Mutating a minibinder against bacterial cytidine deaminase

The target is a bacterial cytidine deaminase: MLINDKVLLQMANDARKNAYCPYSKFPVGAALLCSDGAVFTGVNVENAVNGLSICAERTAIFKAISEGHHDFVKLAVSCASDACRPCGACRQVIFEHAPEIEILMGNPDGSFVRTTIRDLLPEAFERPG

The binder starts out as: ARWIIIIIIIKIMKKILLKILLKLLKIYVKLKKTKSNKTIIKIVEKLIKSVNTILEIISDLEP

A model of the two together, with the target as the first chain:
Amino acid sequence: MLINDKVLLQMANDARKNAYCPYSKFPVGAALLCSDGAVFTGVNVENAVNGLSICAERTAIFKAISEGHHDFVKLAVSCASDACRPCGACRQVIFEHAPEIEILMGNPDGSFVRTTIRDLLPEAFERPG
Amino acid sequence: ARWIIIIIIIKIMKKILLKILLKLLKIYVKLKKTKSNKTIIKIVEKLIKSVNTILEIISDLEP
């Protein structure tokens, strides 16, 4: 790998400064590493209509897909909480596009907790057949 | 007093280095896709690894 986990998390942390979160006041940043070495960052972009808000993880994934990247190996998430966790909706979106992805849940001090999407969303919904 | 200035400089350096790294990664992926000169690809790869190492060192030195 050309970049390490600490640097990927730093990319997520730097990105979150650009978050649009006037309603929650809780900025989140994400950095998505693709298998070819590309990295896509994302931030939460909120809306007054809650259903229209988009999390940092989805912003990064959708940006990568729109630029033709589909093979994702690692996702770093950064916010003010210890072990910054994707919300349930984001876990389902992450699972849809990268069911084997490793997730780095950032701590405020720059360390992280490592997990997988399968651990975060056990027995995830899949359409039958 | 000088500690505050040093901390600000370090934050600016990290921000610049992270932006450079993102750009180098985009260049690297494009060079590999277009089957560009192998020497140029190796140079870009070494630049990426160097910036990554510098970012690691800076992170280890922060309080």

All structures and effects on binding described here are computed, and none comes from an experiment.

What verdict would you give K15R and L18I for predicted binding to the target? Favourable; it goes up. On the binder's first helix, K15 only grazes target D14, whereas R15 forms a salt bridge with it and lies against target K17, despite their like charges. I18 covers the same target residues as L18 did: Q10, M11 and D14. The salt bridge is the likelier source of the gain, though the mutations arrive together. This mutant becomes the parent sequence, on which further mutations are made.

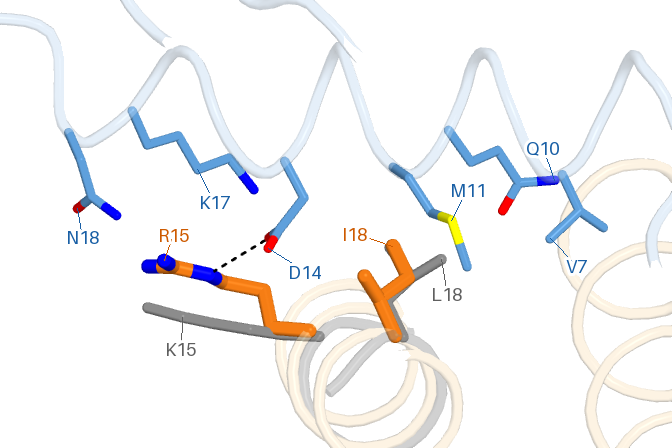
L18I and K15R near target Q10, M11, D14 and K17, with old side chains gray, new ones orange and target residues blue. Only one of the repeated predictions is pictured each time, with dashes for its possible hydrogen bonds; the text goes by what most predictions agree on, which may be fewer bonds.

Is predicted binding lower or higher after R15Q, L21F, L22Q and E45S? Much lower, and the model cannot place the binder reliably. In the parent, L21 and L22 cover a largely hydrophobic target patch of I3, M11, V39 and T41, while E45 on the second helix touches target L2. A polar glutamine on that patch and the loss of R15's charge could both hurt. The parent stays.

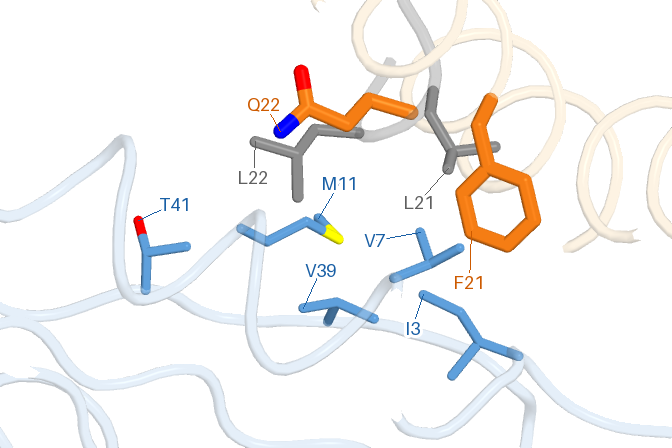
L21F and L22Q beside target I3, M11, V39 and T41.

What do R15N and I18T do to modelled binding? They weaken it greatly. N15 hydrogen bonds to target Q10 but gives up the salt bridge with D14 and the contact with K17. The smaller T18 still meets target Q10 and M11, but no longer D14. Leaving that aspartate without either partner plausibly explains the drop, and neither mutation is kept.

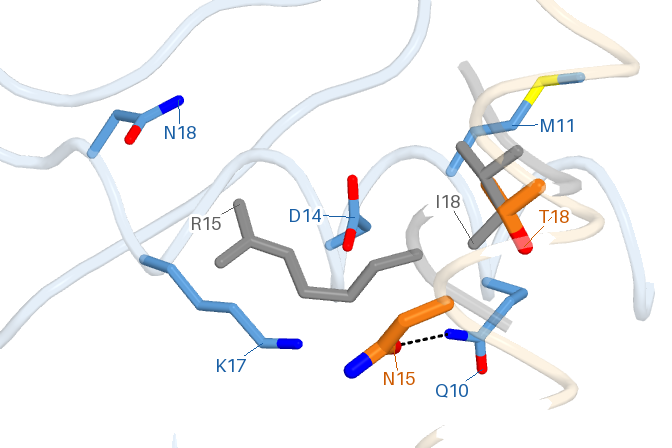
I18T and R15N with target Q10, M11, D14 and K17.

Would K19R and N52V be expected to compromise the binder's hold on the target? Unlikely; the hold probably stays the same. Binder position 19 only brushes target D14 with either side chain. N52 rests against target I3 and V7 and hydrogen bonds to the backbone of N4, while V52 makes only glancing contact there. Elsewhere, binder S59 gains a hydrogen bond to target Q10 and V29 reaches target G37, but binder D60 loses its salt bridge with target K6. These shifts may cancel out. The parent is unchanged.

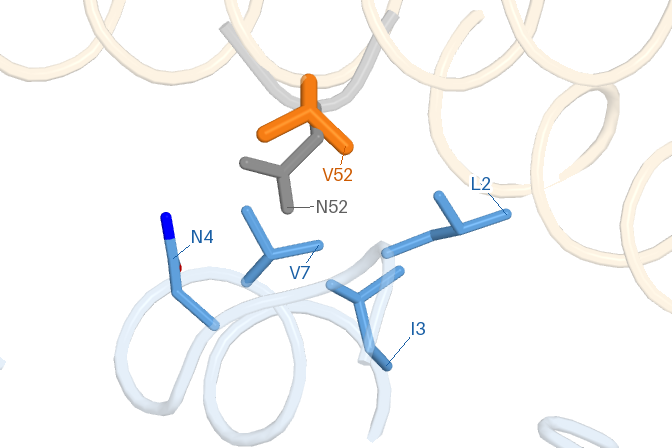
N52V next to target L2, I3, N4 and V7.

How would you judge Y28W, E45G, N52D and E56V for predicted binding? Very unfavourable; it falls sharply, and no convincing complex emerges. All four positions face the start of the target chain, with Y28 and E45 against L2, and N52 and E56 hydrogen bonding to N4. Valine cannot make E56's bond, and glycine tends to destabilise a helix, but the blame cannot be assigned. The mutant is set aside.

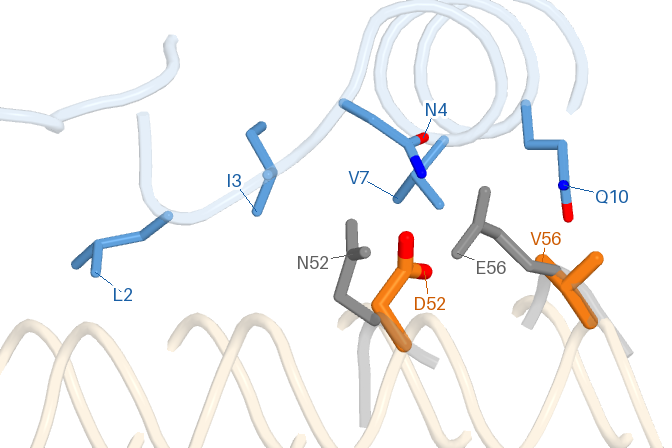
N52D and E56V laid onto the parent's pose, near target I3, N4 and V7.

Does computed binding end up lower or higher with L21F, N52T, L55Y and E56K? Far lower, again without a trustworthy binding position. The parent's L21 sits on target I3 and M11, and its L55 on target V7. Aromatic rings may be too bulky for those spots, and K56 would put a positive charge near target K6. None of these mutations carries forward.

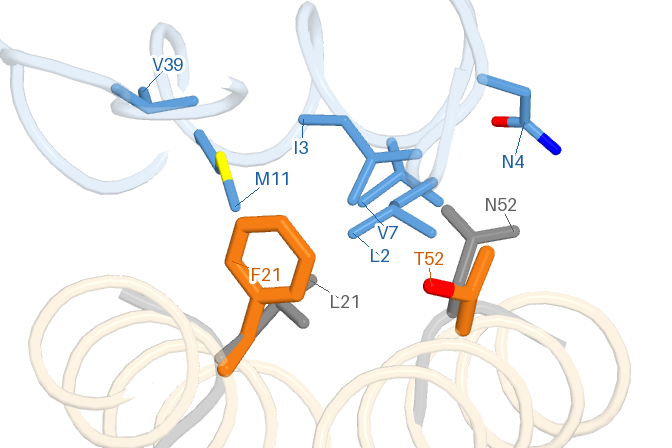
N52T and L21F superimposed on the parent's pose, with target I3, N4, V7 and M11.

What happens to predicted binding with R15K, L22N, Y28F and L55V? It weakens. K15 loses the salt bridge with target D14. The polar N22 hardly reaches target M11 and V39 and leaves T41, and binder L21 also slips off M11. F28 and V55 keep their respective contacts with target L2 and V7, so positions 15 and 22 are the likelier culprits. New contacts from binder K14 and S59 to target Q10 evidently do not compensate, and the parent stands.

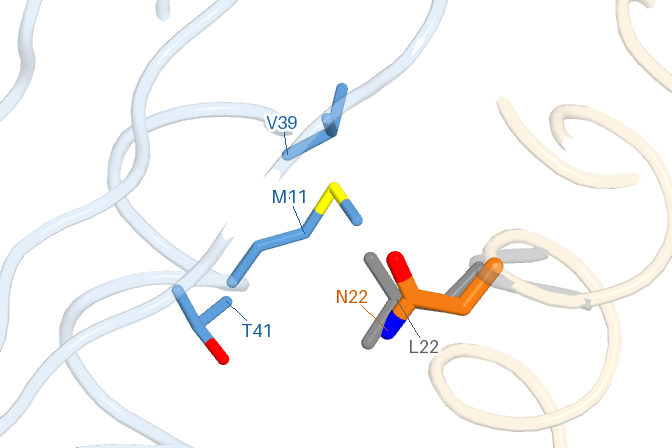
L22N facing target M11, V39 and T41.

Are R15K and E56D likely to loosen the binder's modelled grip? Yes, they likely do. D56 keeps the hydrogen bond to target N4 and adds a salt bridge with target K6, which looks helpful. However, K15 again only skims target D14, and binder L22 loses touch with target T41. Since I18 is still present, the result hints that arginine mattered in the first mutant, although D56 may have a cost of its own. Both mutations are dropped.

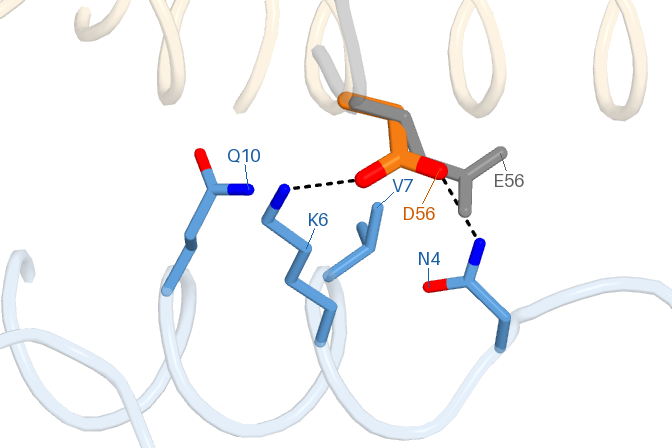
E56D among target N4, K6, V7 and Q10.

What is your verdict on R15Q and N52F for computed binding? Strongly unfavourable; it drops, and the model finds no dependable arrangement for the pair. Glutamine cannot form a salt bridge with target D14. Phenylalanine cannot hydrogen bond to the backbone of target N4, but neither could the tolerated valine, so any harm at position 52 more probably comes from the ring's bulk. The parent remains.

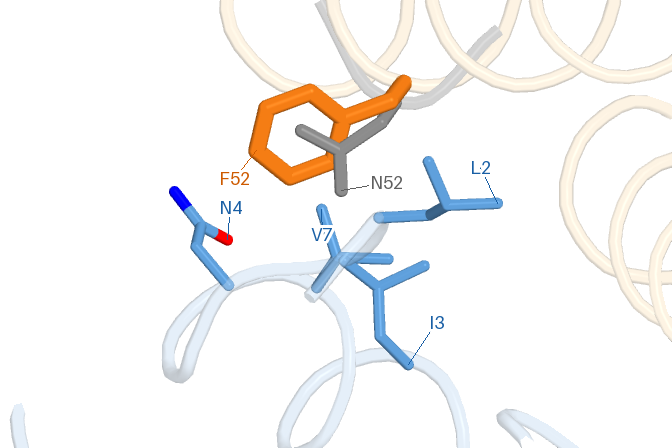
N52F by target L2, I3, N4 and V7.

Is binding predicted to be lower or higher after L25M, V29H, N52W and L55R? Much lower, with the binder's placement left uncertain. In the parent, L25 lies on target I3 and V39, and V29 on target D36 and A38. Both are altered just as a very large ring arrives beside target N4 and a charge beside the hydrophobic V7. Crowding is a reasonable guess, and the mutant is discarded.

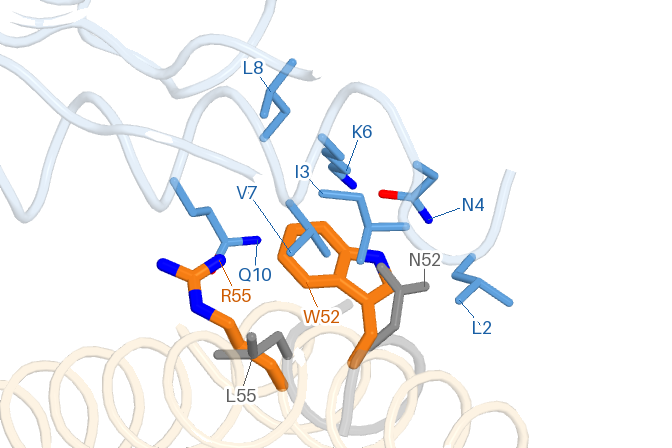
N52W and L55R overlaid on the parent's pose, around target I3, N4, K6 and V7.

What do I18T, K26H and N52D do to expected binding? They weaken it. Binder K26 has no lasting target contact, whereas H26 hydrogen bonds to the backbone of target V39. D52 bonds to both the backbone and the side chain of target N4. Against that, D52 leaves target V7 and T18 leaves target Q10. The added hydrogen bonds may not repay the lost packing and the cost of pulling polar groups out of water. The parent is retained.

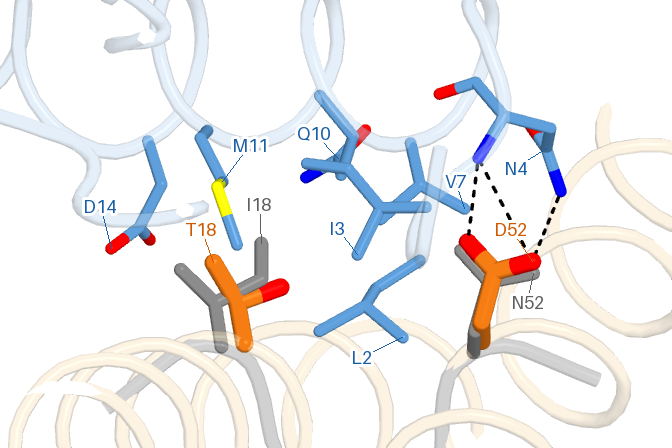
N52D and I18T with target I3, N4, V7, Q10, M11 and D14.

Would L22F, N52Q, D60E and P63Q compromise the predicted hold on the target? Unlikely; the hold would probably tighten. The longer Q52 keeps the contacts with target I3, V7 and the N4 backbone, and adds hydrogen bonds to the L2 backbone and the N4 side chain. F22 sets a larger hydrophobic surface against target M11, V39 and T41. Binder S59 bonds to target Q10, while I18 leaves target M11 and K49 leaves target L2. E60 gives up the salt bridge with target K6, and position 63 has no stable contact before or after. Q52 and F22 seem the best explanations, though neither is tested alone. All four mutations enter the parent sequence.

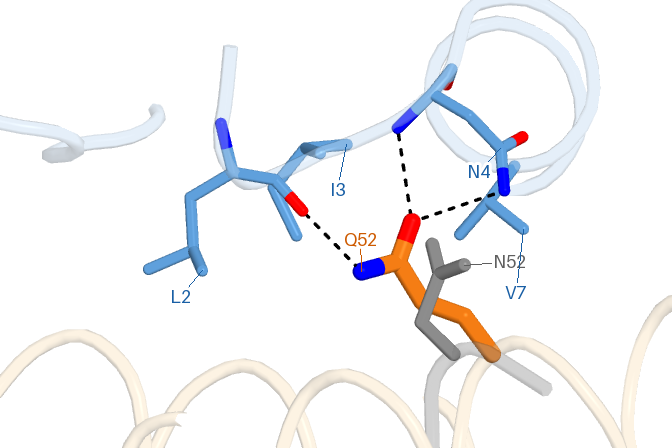
N52Q alongside target L2, I3, N4 and V7.

How would you rate Y28W and V29R for modelled binding? Neutral; it is flat. W28 leans on target L2 as the tyrosine did. R29 stays against target A38, forms a salt bridge with D36 and hydrogen bonds to H69. Binder Q63 also reaches the backbone of target D109, while L25 loses target V39. That loss may offset the new polar contacts, or they may simply be worth little at the edge of the interface. The parent keeps Y28 and V29.

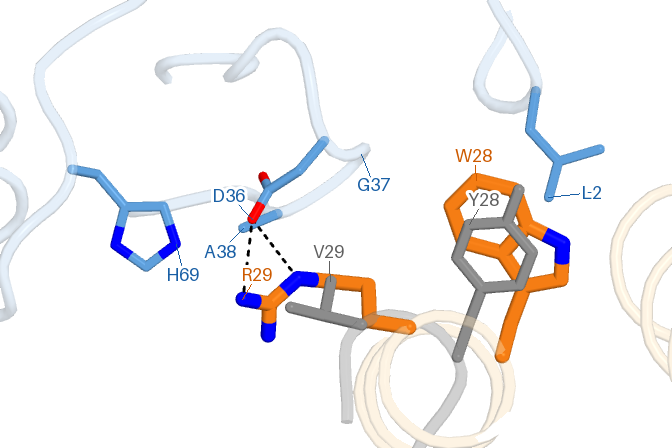
V29R and Y28W near target L2, D36, A38 and H69.

Do I18T, F22A and L25K leave predicted binding lower or higher? Far lower, and the model no longer settles on a credible complex. These positions form a hydrophobic stripe along the binder's first helix. Alanine removes the ring that covers target M11, V39 and T41, lysine brings a charge to target I3 and V39, and threonine shrinks the side chain facing target Q10 and D14. Together they probably dismantle the core of the interface, and none is adopted.

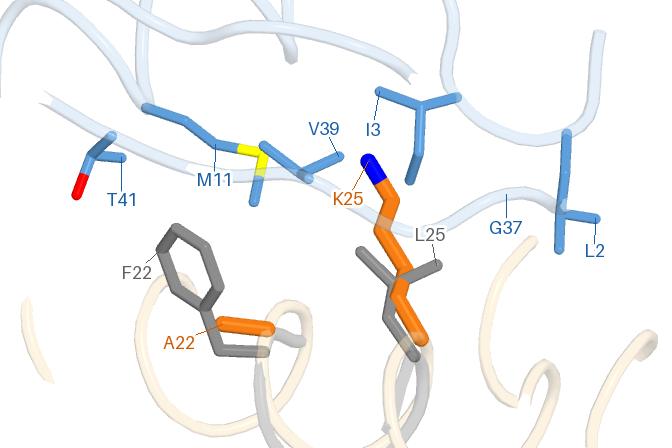
L25K and F22A placed on the parent's pose, opposite target I3, M11, V39 and T41.

What effect do L25I, L55I and S59V have on computed binding? They strengthen it. I25 keeps target I3 but lets go of V39. I55 extends from target V7 to Q10, and V59 replaces serine's hydrogen bond to Q10 with packing. Binder K14 now hydrogen bonds to that glutamine and Q63 to the backbone of target D109, while E45 leaves target L2. A snugger fit around Q10 may account for the gain, though no single mutation can be credited. This mutant becomes the parent sequence.

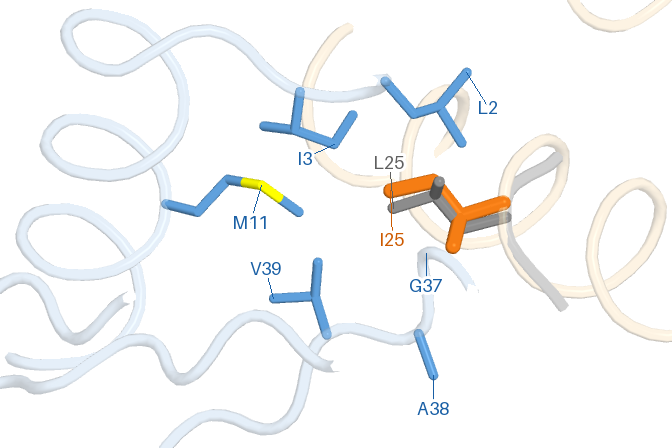
L25I amid target L2, I3, M11 and V39.

Would R15H and I48W be expected to undermine the binder's hold? Yes, severely. H15 hydrogen bonds to target D14 but loses the salt bridge and the contact with K17. W48 spreads from target L2 onto M1 and I3, yet binder Y28 loses L2 and Q52 loses its bond to the L2 backbone. The tryptophan may be displacing useful neighbours just as the pairing with D14 weakens. The parent stays.

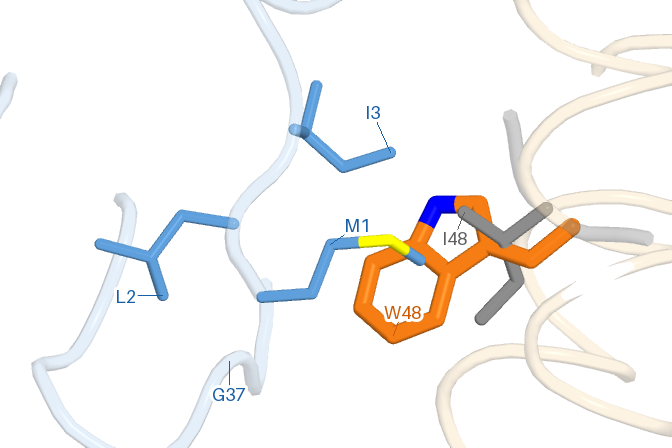
I48W against target M1, L2 and I3.

The best design overall carries K15R, L18I, L22F, L25I, N52Q, L55I, S59V, D60E and P63Q. Its interface is modelled with confidence, and it is predicted to bind far better than the starting design.

Its sequence is: ARWIIIIIIIKIMKRILIKILFKLIKIYVKLKKTKSNKTIIKIVEKLIKSVQTIIEIIVELEQ

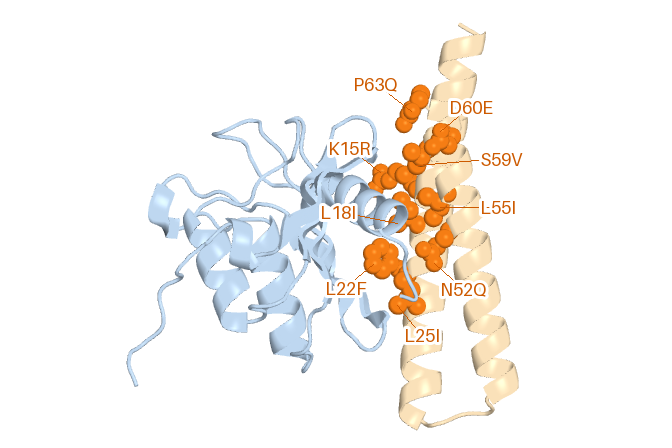
The whole final complex, with the target pale blue, the binder pale orange and side chains that differ from the start as orange spheres.

For this target, the predictions favor a hydrophobic stripe on the binder's first helix: I18 against target Q10 and D14, and L21, F22 and I25 over target I3, M11, V39 and T41. Beside it they favor arginine at binder position 15, paired with target D14. Every mutant that replaces this arginine fares worse, though always with other mutations present. On the second helix, they favor Q52 and E56 hydrogen bonding to the start of the target chain, with the compact, branched I55 and V59 covering target V7 and Q10. Binder Y28 and I48 hold target L2, and position 28 also appears to accept tryptophan.

The predictions argue against small or polar residues in the stripe, aromatic rings at binder positions 21, 48 and 52, and large or charged residues at 55, although all of these warnings rest on combined mutations. Extra salt bridges to target K6 or D36 bring no evident gain, so the modelled interface is best served by preserving its close hydrophobic packing and the arginine beside D14.